Biochemist: The target is a VRR-NUC domain-containing protein: MAAEKKFENEIKKFLSDLPHTWFFKYWAGPYSKSGIPDIIACVDGHFVGIEVKAPNGKPSELQKRNVRLIQECRGLGYILYPKDFEQFKKDMWELLNG

The starting nanobody, numbered sequentially along its chain, is: QVQLVESGGGLVQAGGSLRLSCAASGLDFSYYTMGWFRQAPGKEREFVAAISSGGSTNYADSVKGRFTISRDNSKNTQYLQMNSLKPEDTAVYYCAAGRLKFSTLESAFYYWGQGTQVTVSS

Co-folded model of the target and the binder:
């Protein structure tokens, strides 16, 4: 989906400019667990999983479950739409500012 | 184990007031941002208000000036005073706790209550 990929690229660009941040795009292989977030990041020592959605995208039940499991482990699990991007950026800066 | 338990919901006429409470156990209340989200039938859960551990407050635009969030750390309890209630405030209200001071996103809240129903009749 072109809109989702465009948004994903914006997220990656933002993360690449953050200090103390390491991230990668998760690519499923034949033995991969299903529903893993599209982007996995470590932001100032915090685990951040990001499921990227176009404005009309719907997350699968497995995607929702994985995001919830990340949150239960006291990580940050996002199902992230473009309308939430500005707040997401503020959240990441808050992690960095402590 | 962490538990958040809401109380104070009920039926009220438009223009009336309710005060919701959320009692927390199993966590050090003074280190958490406490919040309220609500979900009306057929709608997504939405942010209502939050109060950081330091006392800073944040409100959704739809409730500013009508709702007041507060906290009493000695009782491990937060409160939502809801005044000038409208039928569109009808929803299940959820207490939540997280570590970020200023986020309005569900993703930033780790612990959730079971919810309390608020119904505002015309």
């Amino acid at each position: 989906m072109a809109a989702e990929k465009k948004f994903e690229n914006e997220i990656k660009k933002f993360l690449s400019d953050l200090p103390h941040t390491w991230f990668f795009k998760y690519w499923a292989g034949p033995y991969s667990k299903s529903g893993i977030p599209d982007i996995i990041a470590c932001v100032d020592g915090h685990f951040v999983g990001i499921e990227v959605k176009a404005p009309n995208g719907k997350p699968s039940e497995l995607q929702k479950r994985n995001v919830r499991l990340i949150q239960e482990c006291r990580g940050l699990g996002y199902i992230l739409y473009p309308k939430d991007f500005e707040q997401f950026k503020k959240d990441m800066w808050e992690l960095l500012n402590g | 184990q962490v538990q958040l338990v809401e109380s104070g919901g009920g039926l009220v006429q438009a223009g009336g007031s309710l005060r919701l409470s959320c009692a927390a156990s199993g966590l050090d209340f003074s280190y958490y941002t406490m919040g309220w989200f609500r979900q009306a039938p057929g709608k997504e859960r939405e942010f209502v208000a939050a109060i950081s551990s330091g006392g800073s407050t944040n409100y959704a635009d739809s409730v500013k000036g009508r709702f007041t969030i507060s906290r009493d750390n000695s009782k491990n309890t937060q409160y939502l005073q809801m005044n000038s209630l409208k039928p569109e405030d009808t929803a299940v209200y959820y207490c939540a706790a997280g570590r970020l001071k200023f986020s309005t996103l569900e993703s930033a809240f780790y612990y959730w209550g079971q919810g309390t129903q608020v119904t505002v009749s015309s």

Structural biologist: None of these binders has been made or assayed, so all structures and binding effects are predictions.

Biochemist: The first trial combines L105->P and S107->T in CDR3. What happens?

Structural biologist: The pair ranks far worse, with no reliable binding pose. L105 rests against the target's Y78, D84 and Q87, while S107 touches Y78 and hydrogen-bonds with Q71 and the G77 backbone. Proline restricts the backbone and threonine adds a branch, so either might distort this stretch.

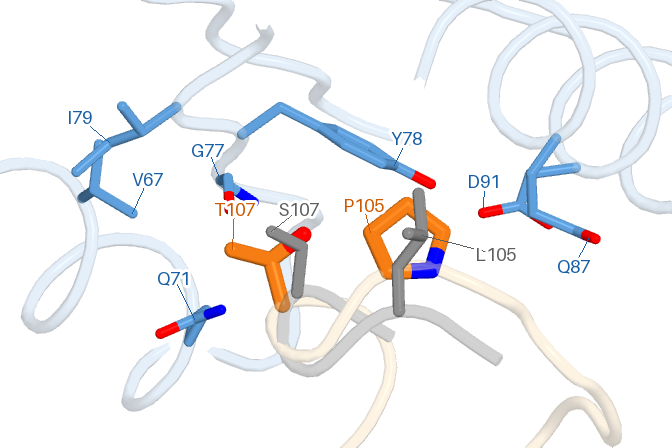
L105->P and S107->T overlaid on the earlier pose near Q71, Y78 and Q87, with old side chains gray, new ones orange and target residues blue. Throughout, dashed lines are the polar contacts of just the one model drawn; the discussion ignores those that don't recur across predictions.

Biochemist: What about S103->D, also in CDR3?

Structural biologist: Predicted binding is sharply reduced, and the pose becomes uncertain. S103 hydrogen-bonds to the target's D91. Aspartate would replace a hydroxyl donor with a negative charge, which probably repels that carboxylate.

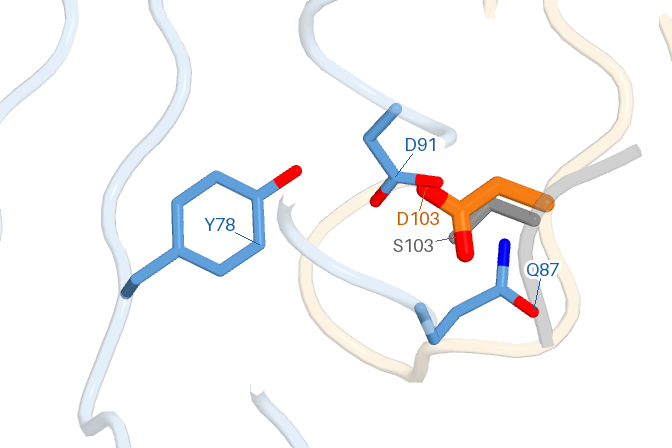
S103->D overlaid on the earlier pose near Y78, Q87 and D91.

Biochemist: And the opposite charge, S103->R?

Structural biologist: It also ranks far worse, with no dependable placement. Arginine could in principle pair with the target's D91, but it may be too long for the space serine occupies.

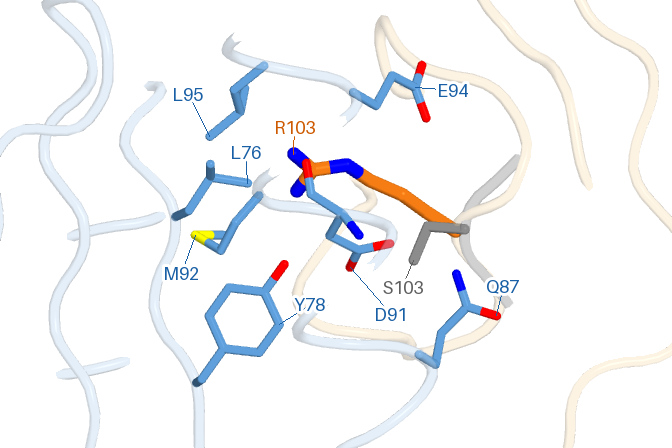
S103->R overlaid on the earlier pose near Q87, D91 and E94.

Biochemist: How does R99->Y with L105->D fare?

Structural biologist: The calculation strongly disfavors it and cannot settle on a pose. R99, in CDR3, only grazes the target's H46 and E94. Aspartate at 105 would trade hydrophobic contact for a charge beside the target's D84, a plausible cost, though either substitution could be responsible.

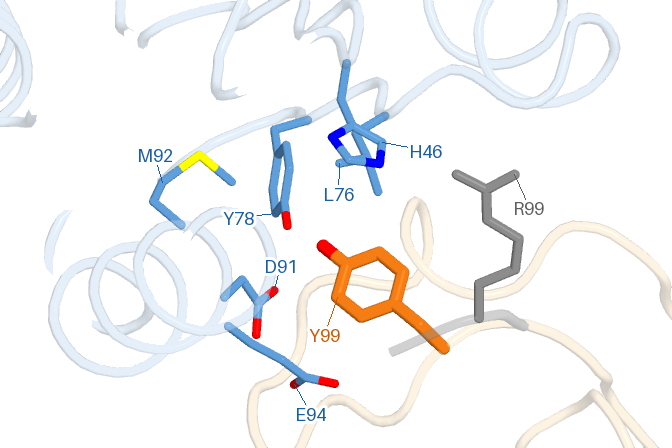
R99->Y overlaid on the earlier pose near H46, L76 and E94.

Biochemist: What comes of L105->I with Y110->L?

Structural biologist: This is expected to be a stronger binder, and it becomes the baseline. I105 keeps leucine's partners and adds the target's F88, suggesting a snugger hydrophobic fit. At CDR3 position 110, tyrosine lies against the target's R74, whereas leucine meets Q71 and E72. The binder's L100 also gains contact with L76, and S107 gains contact with I79 while losing its bond to G77. This trial cannot divide the credit between the substitutions.

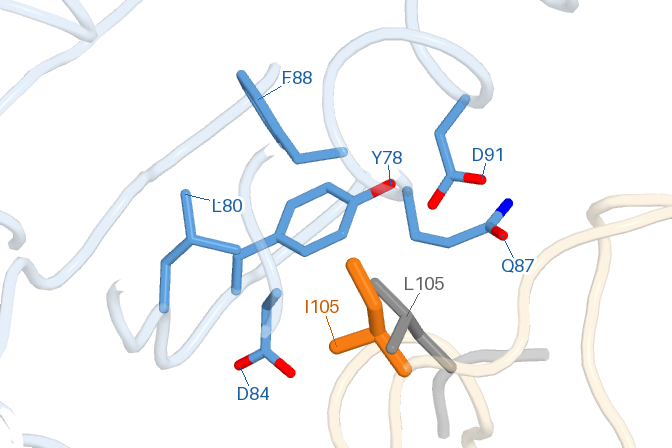
L105->I among the target's Y78, D84, Q87 and F88.

Biochemist: From that baseline, what do L100->Q and S107->Q do?

Structural biologist: Predicted binding falls steeply, leaving no trustworthy pose. L100, in CDR3, nestles against the target's L76, D91 and E94, and S107 sits by Q71, Y78 and I79. Glutamine makes the first position polar and the second bulkier, and either could spoil the fit.

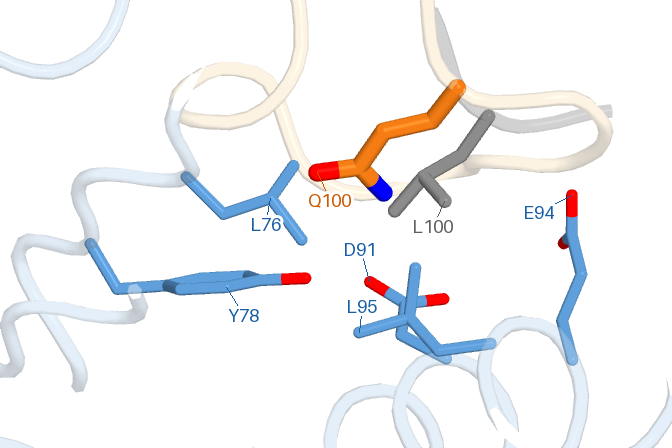
L100->Q overlaid on the earlier pose near L76, D91 and E94.

Biochemist: And L100->K together with A108->Y?

Structural biologist: They rank far worse, and the binder's position is unresolved. Lysine might suit the target's D91 and E94, but it puts a charge by hydrophobic L76. The binder's small A108, in CDR3, touches the target's Y78, where a second ring may not fit.

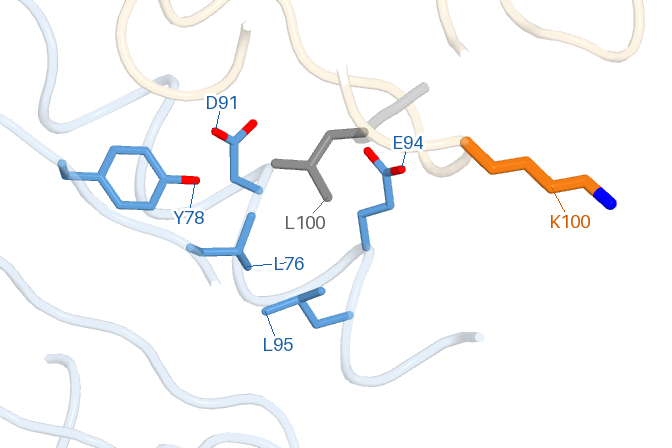
L100->K overlaid on the earlier pose near L76, D91 and E94.

Biochemist: What does R99->Y do on its own?

Structural biologist: It is expected to be a much weaker binder, with no convincing pose. In this baseline, R99 hydrogen-bonds to the backbone of the target's loop residue R74. A rigid tyrosine probably cannot reproduce the reach and bonding of arginine.

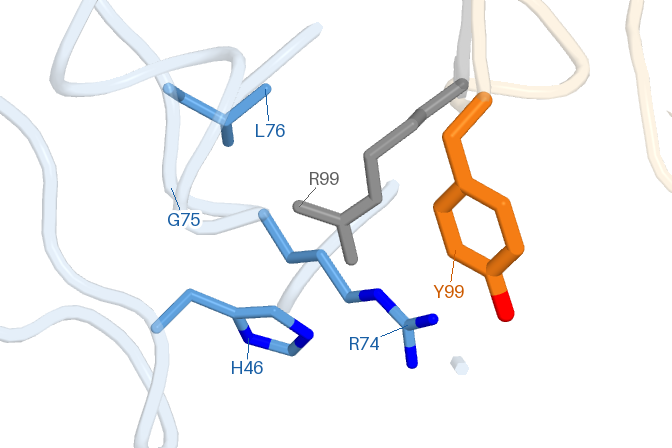
R99->Y overlaid on the earlier pose near H46, R74 and L76.

Biochemist: How about an uncharged substitution, S103->M?

Structural biologist: It is heavily disfavored by the calculation, again without a reliable pose. Methionine cannot supply serine's bond to the target's D91. With acidic, basic and nonpolar replacements all faring poorly, the position seems to need a small hydrogen-bond donor.

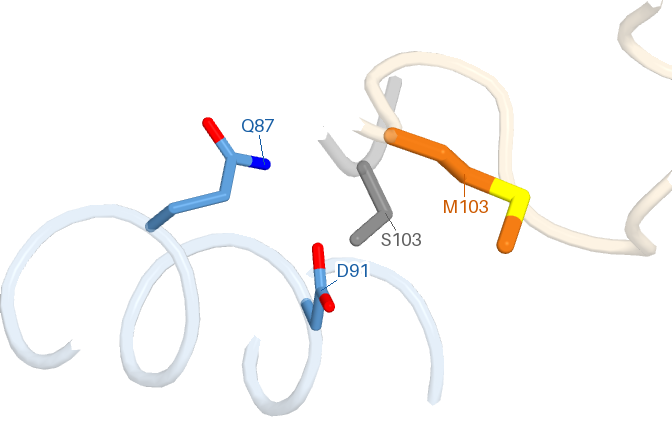
S103->M near the target's Q87 and D91.

Biochemist: Suppose S103->R comes with T104->Y?

Structural biologist: That ranks far below the baseline and yields no firm placement. Besides removing the serine, it puts a large ring where CDR3's T104 contacts the target's Q87. S103->R alone was already strongly disfavored in the starting design, so this says little about tyrosine.

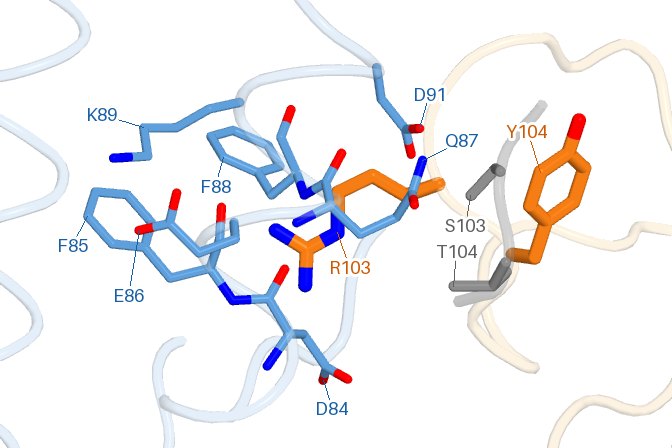
S103->R and T104->Y overlaid on the earlier pose near D84, Q87 and D91.

Biochemist: What is the effect of F102->W?

Structural biologist: Predicted binding is essentially unchanged, so phenylalanine stays. Both residues at this CDR3 position hydrogen-bond through their backbone to the target's Q87 and E94, which may explain why the larger ring matters little. The binder's K101 loses its packing against E94 at no evident cost.

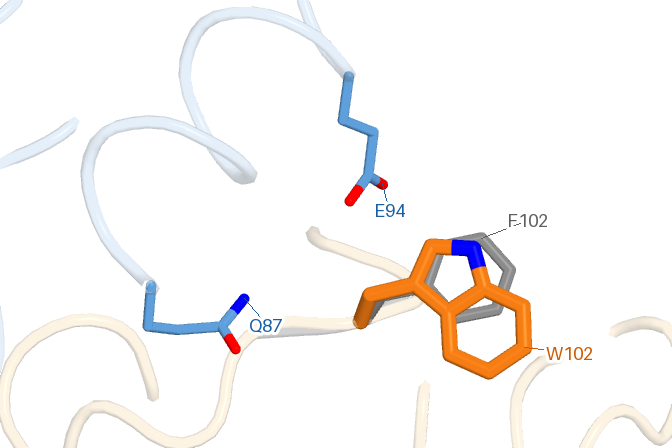
F102->W beside the target's Q87 and E94.

Biochemist: And K101->V with T104->S?

Structural biologist: The pair ranks far worse, with the pose in doubt. K101, in CDR3, leans on the target's E94 and bonds to it through its backbone. Valine's branching could alter the loop's shape, while serine removes a methyl group that may help T104 fit against the target's Q87.

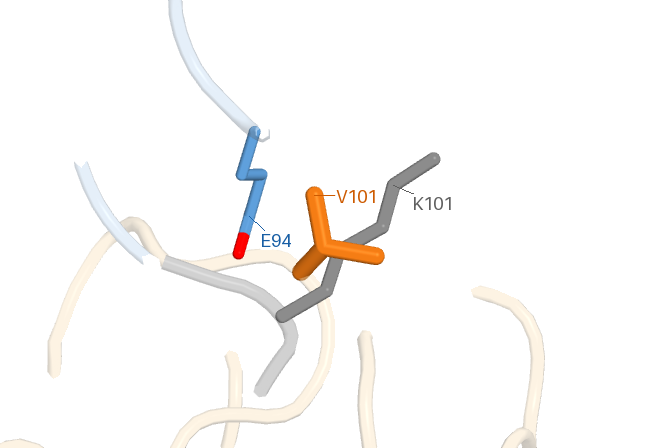
K101->V overlaid on the earlier pose near E94.

Biochemist: What about R99->K with K101->T?

Structural biologist: Predicted binding is greatly reduced, and no credible pose emerges. Lysine keeps the charge at 99 but lacks the guanidinium group, so it may miss the target's R74 backbone. Threonine, like valine, branches close to the backbone at 101. Their effects cannot be separated here.

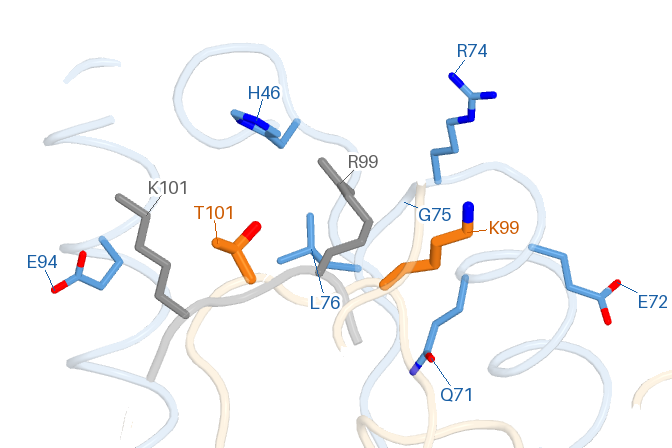
R99->K and K101->T near the target's H46, R74 and E94.

Biochemist: How does the reversal I105->L compare?

Structural biologist: It ranks worse, so isoleucine stays. Leucine touches the same target residues, Y78, D84, Q87 and F88, but the binder's S107 loses its packing against I79. This isolates a benefit of isoleucine, perhaps because its shape seats the neighboring loop better.

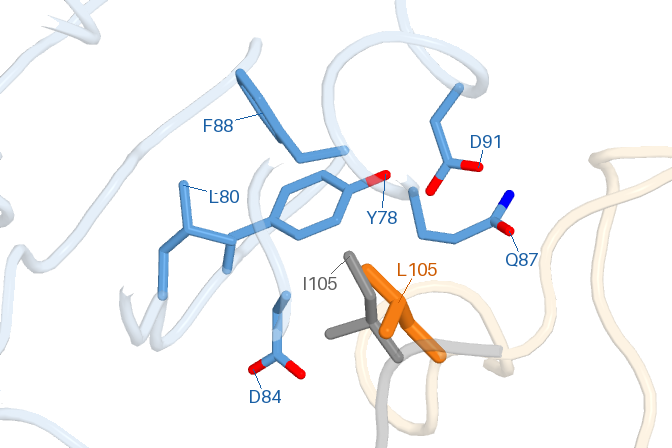
I105->L among the target's Y78, D84, Q87 and F88.

Biochemist: What does A108->T do?

Structural biologist: It is expected to be a weaker binder. Threonine keeps alanine's contact with the target's Y78 and adds a backbone hydrogen bond to Q71. The binder's S107 regains its bond to G77 but loses packing against I79, as in the previous trial. Added hydrogen bonds apparently need not compensate for a shifted fit.

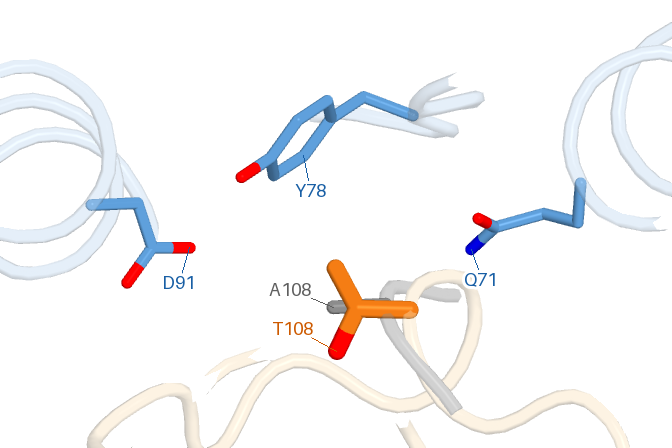
A108->T near the target's Q71 and Y78.

Biochemist: And L100->A?

Structural biologist: The calculation disfavors it by a wide margin. Where leucine presses against the target's L76, D91 and E94, alanine only brushes L76, Y78 and D91. The binder also loses the bond from R99 to R74 and the backbone bonds from K101 and F102 to E94. Leucine's bulk seems to anchor this part of CDR3.

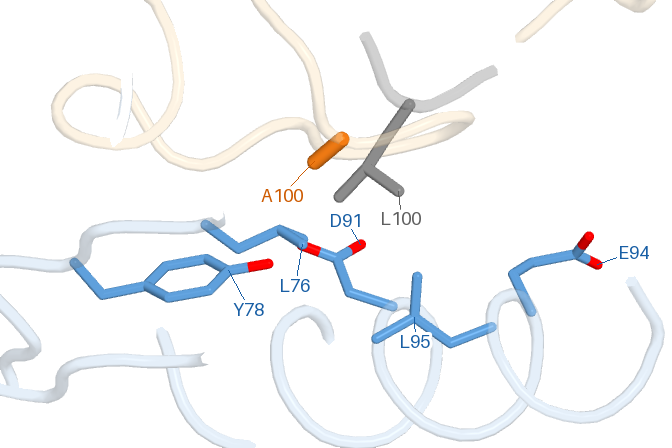
L100->A near the target's L76, D91 and E94.

Biochemist: What happens with K101->Y?

Structural biologist: Predicted binding is greatly improved, making this the new baseline. Tyrosine gives up lysine's contacts with the target's E94 and makes no lasting contact itself. The gains lie elsewhere: in CDR1, D28 forms a salt bridge with the target's R74 and Y31 rests against that arginine, while the binder's R99 hydrogen-bonds to H46. L100 leaves D91 and E94 to sit against L76 and L95, and F102 loses its backbone bond to E94. Tyrosine may reshape CDR3 so that CDR1 can engage, though the contacts do not show how.

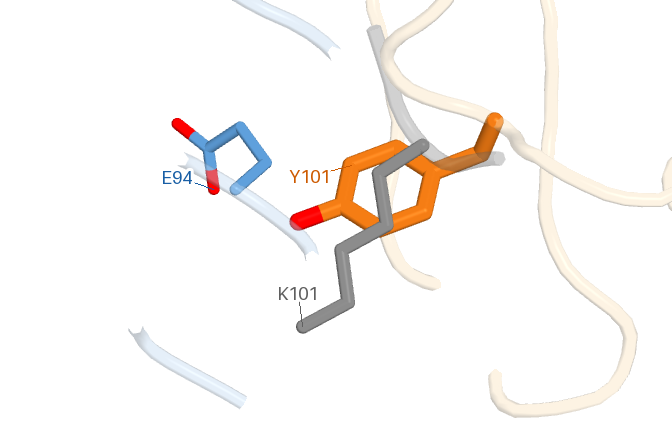
K101->Y with the target's E94.

Biochemist: From there, how do L100->P and S107->E fare?

Structural biologist: They rank far worse, without a dependable pose. Proline would shrink the hydrophobic contact with the target's L76 and L95 and constrain the loop. Glutamate brings bulk and charge where S107 bonds with the target's Q71 and the I79 backbone. Either might be responsible.

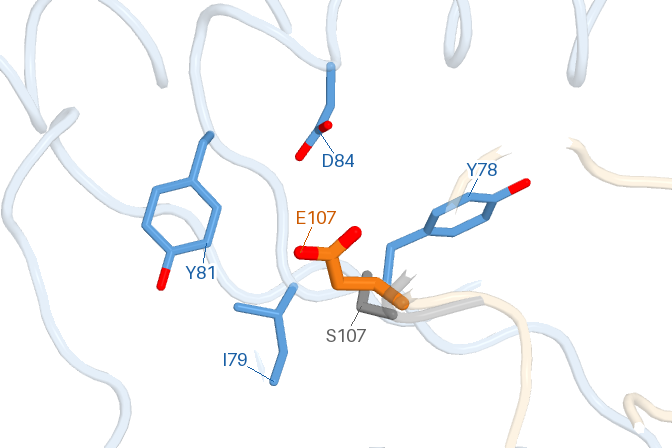
S107->E overlaid on the earlier pose near Y78, I79 and D84.

Biochemist: Which design is best overall?

Structural biologist: The one carrying K101->Y, L105->I and Y110->L ranks far better than the start and has a confidently predicted interface: QVQLVESGGGLVQAGGSLRLSCAASGLDFSYYTMGWFRQAPGKEREFVAAISSGGSTNYADSVKGRFTISRDNSKNTQYLQMNSLKPEDTAVYYCAAGRLYFSTIESAFLYWGQGTQVTVSS

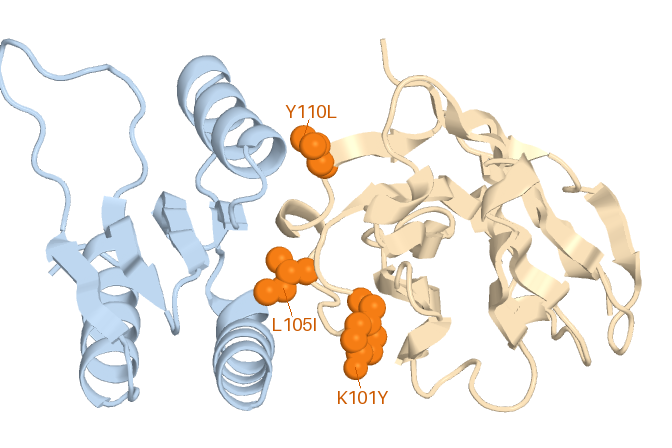
The final complex, with the target pale blue, the binder pale orange and side chains that differ from the start as orange spheres.

Biochemist: So what does this target want from a binder?

Structural biologist: The predictions favor a CDR3 with two hydrophobic anchors: leucine at 100 against the target's L76 and L95, and isoleucine at 105 against Y78, L80, F88 and their neighbors. They favor arginine at 99, reaching the target's H46 and R74 backbone, and serine at 103, bonding to D91. Compact residues suit the rest of the loop, with T104 at the target's Q87, S107 at Q71 and I79, and A108 at Y78.

Tyrosine is favored at 101, apparently indirectly, with the binder's acidic D28 and aromatic Y31 engaging the target's R74. Either phenylalanine or tryptophan is tolerated at 102. At the edges, the binder's L110 meets R68, Q71 and E72, and its framework E44 pairs with K83, though neither contribution is isolated.

The calculations argue against charge or bulk at 103, alanine at 100, tyrosine at 99 and threonine at 108. Proline or polar residues at the anchors and larger residues at 107 also look unfavorable, although that evidence comes only from paired substitutions.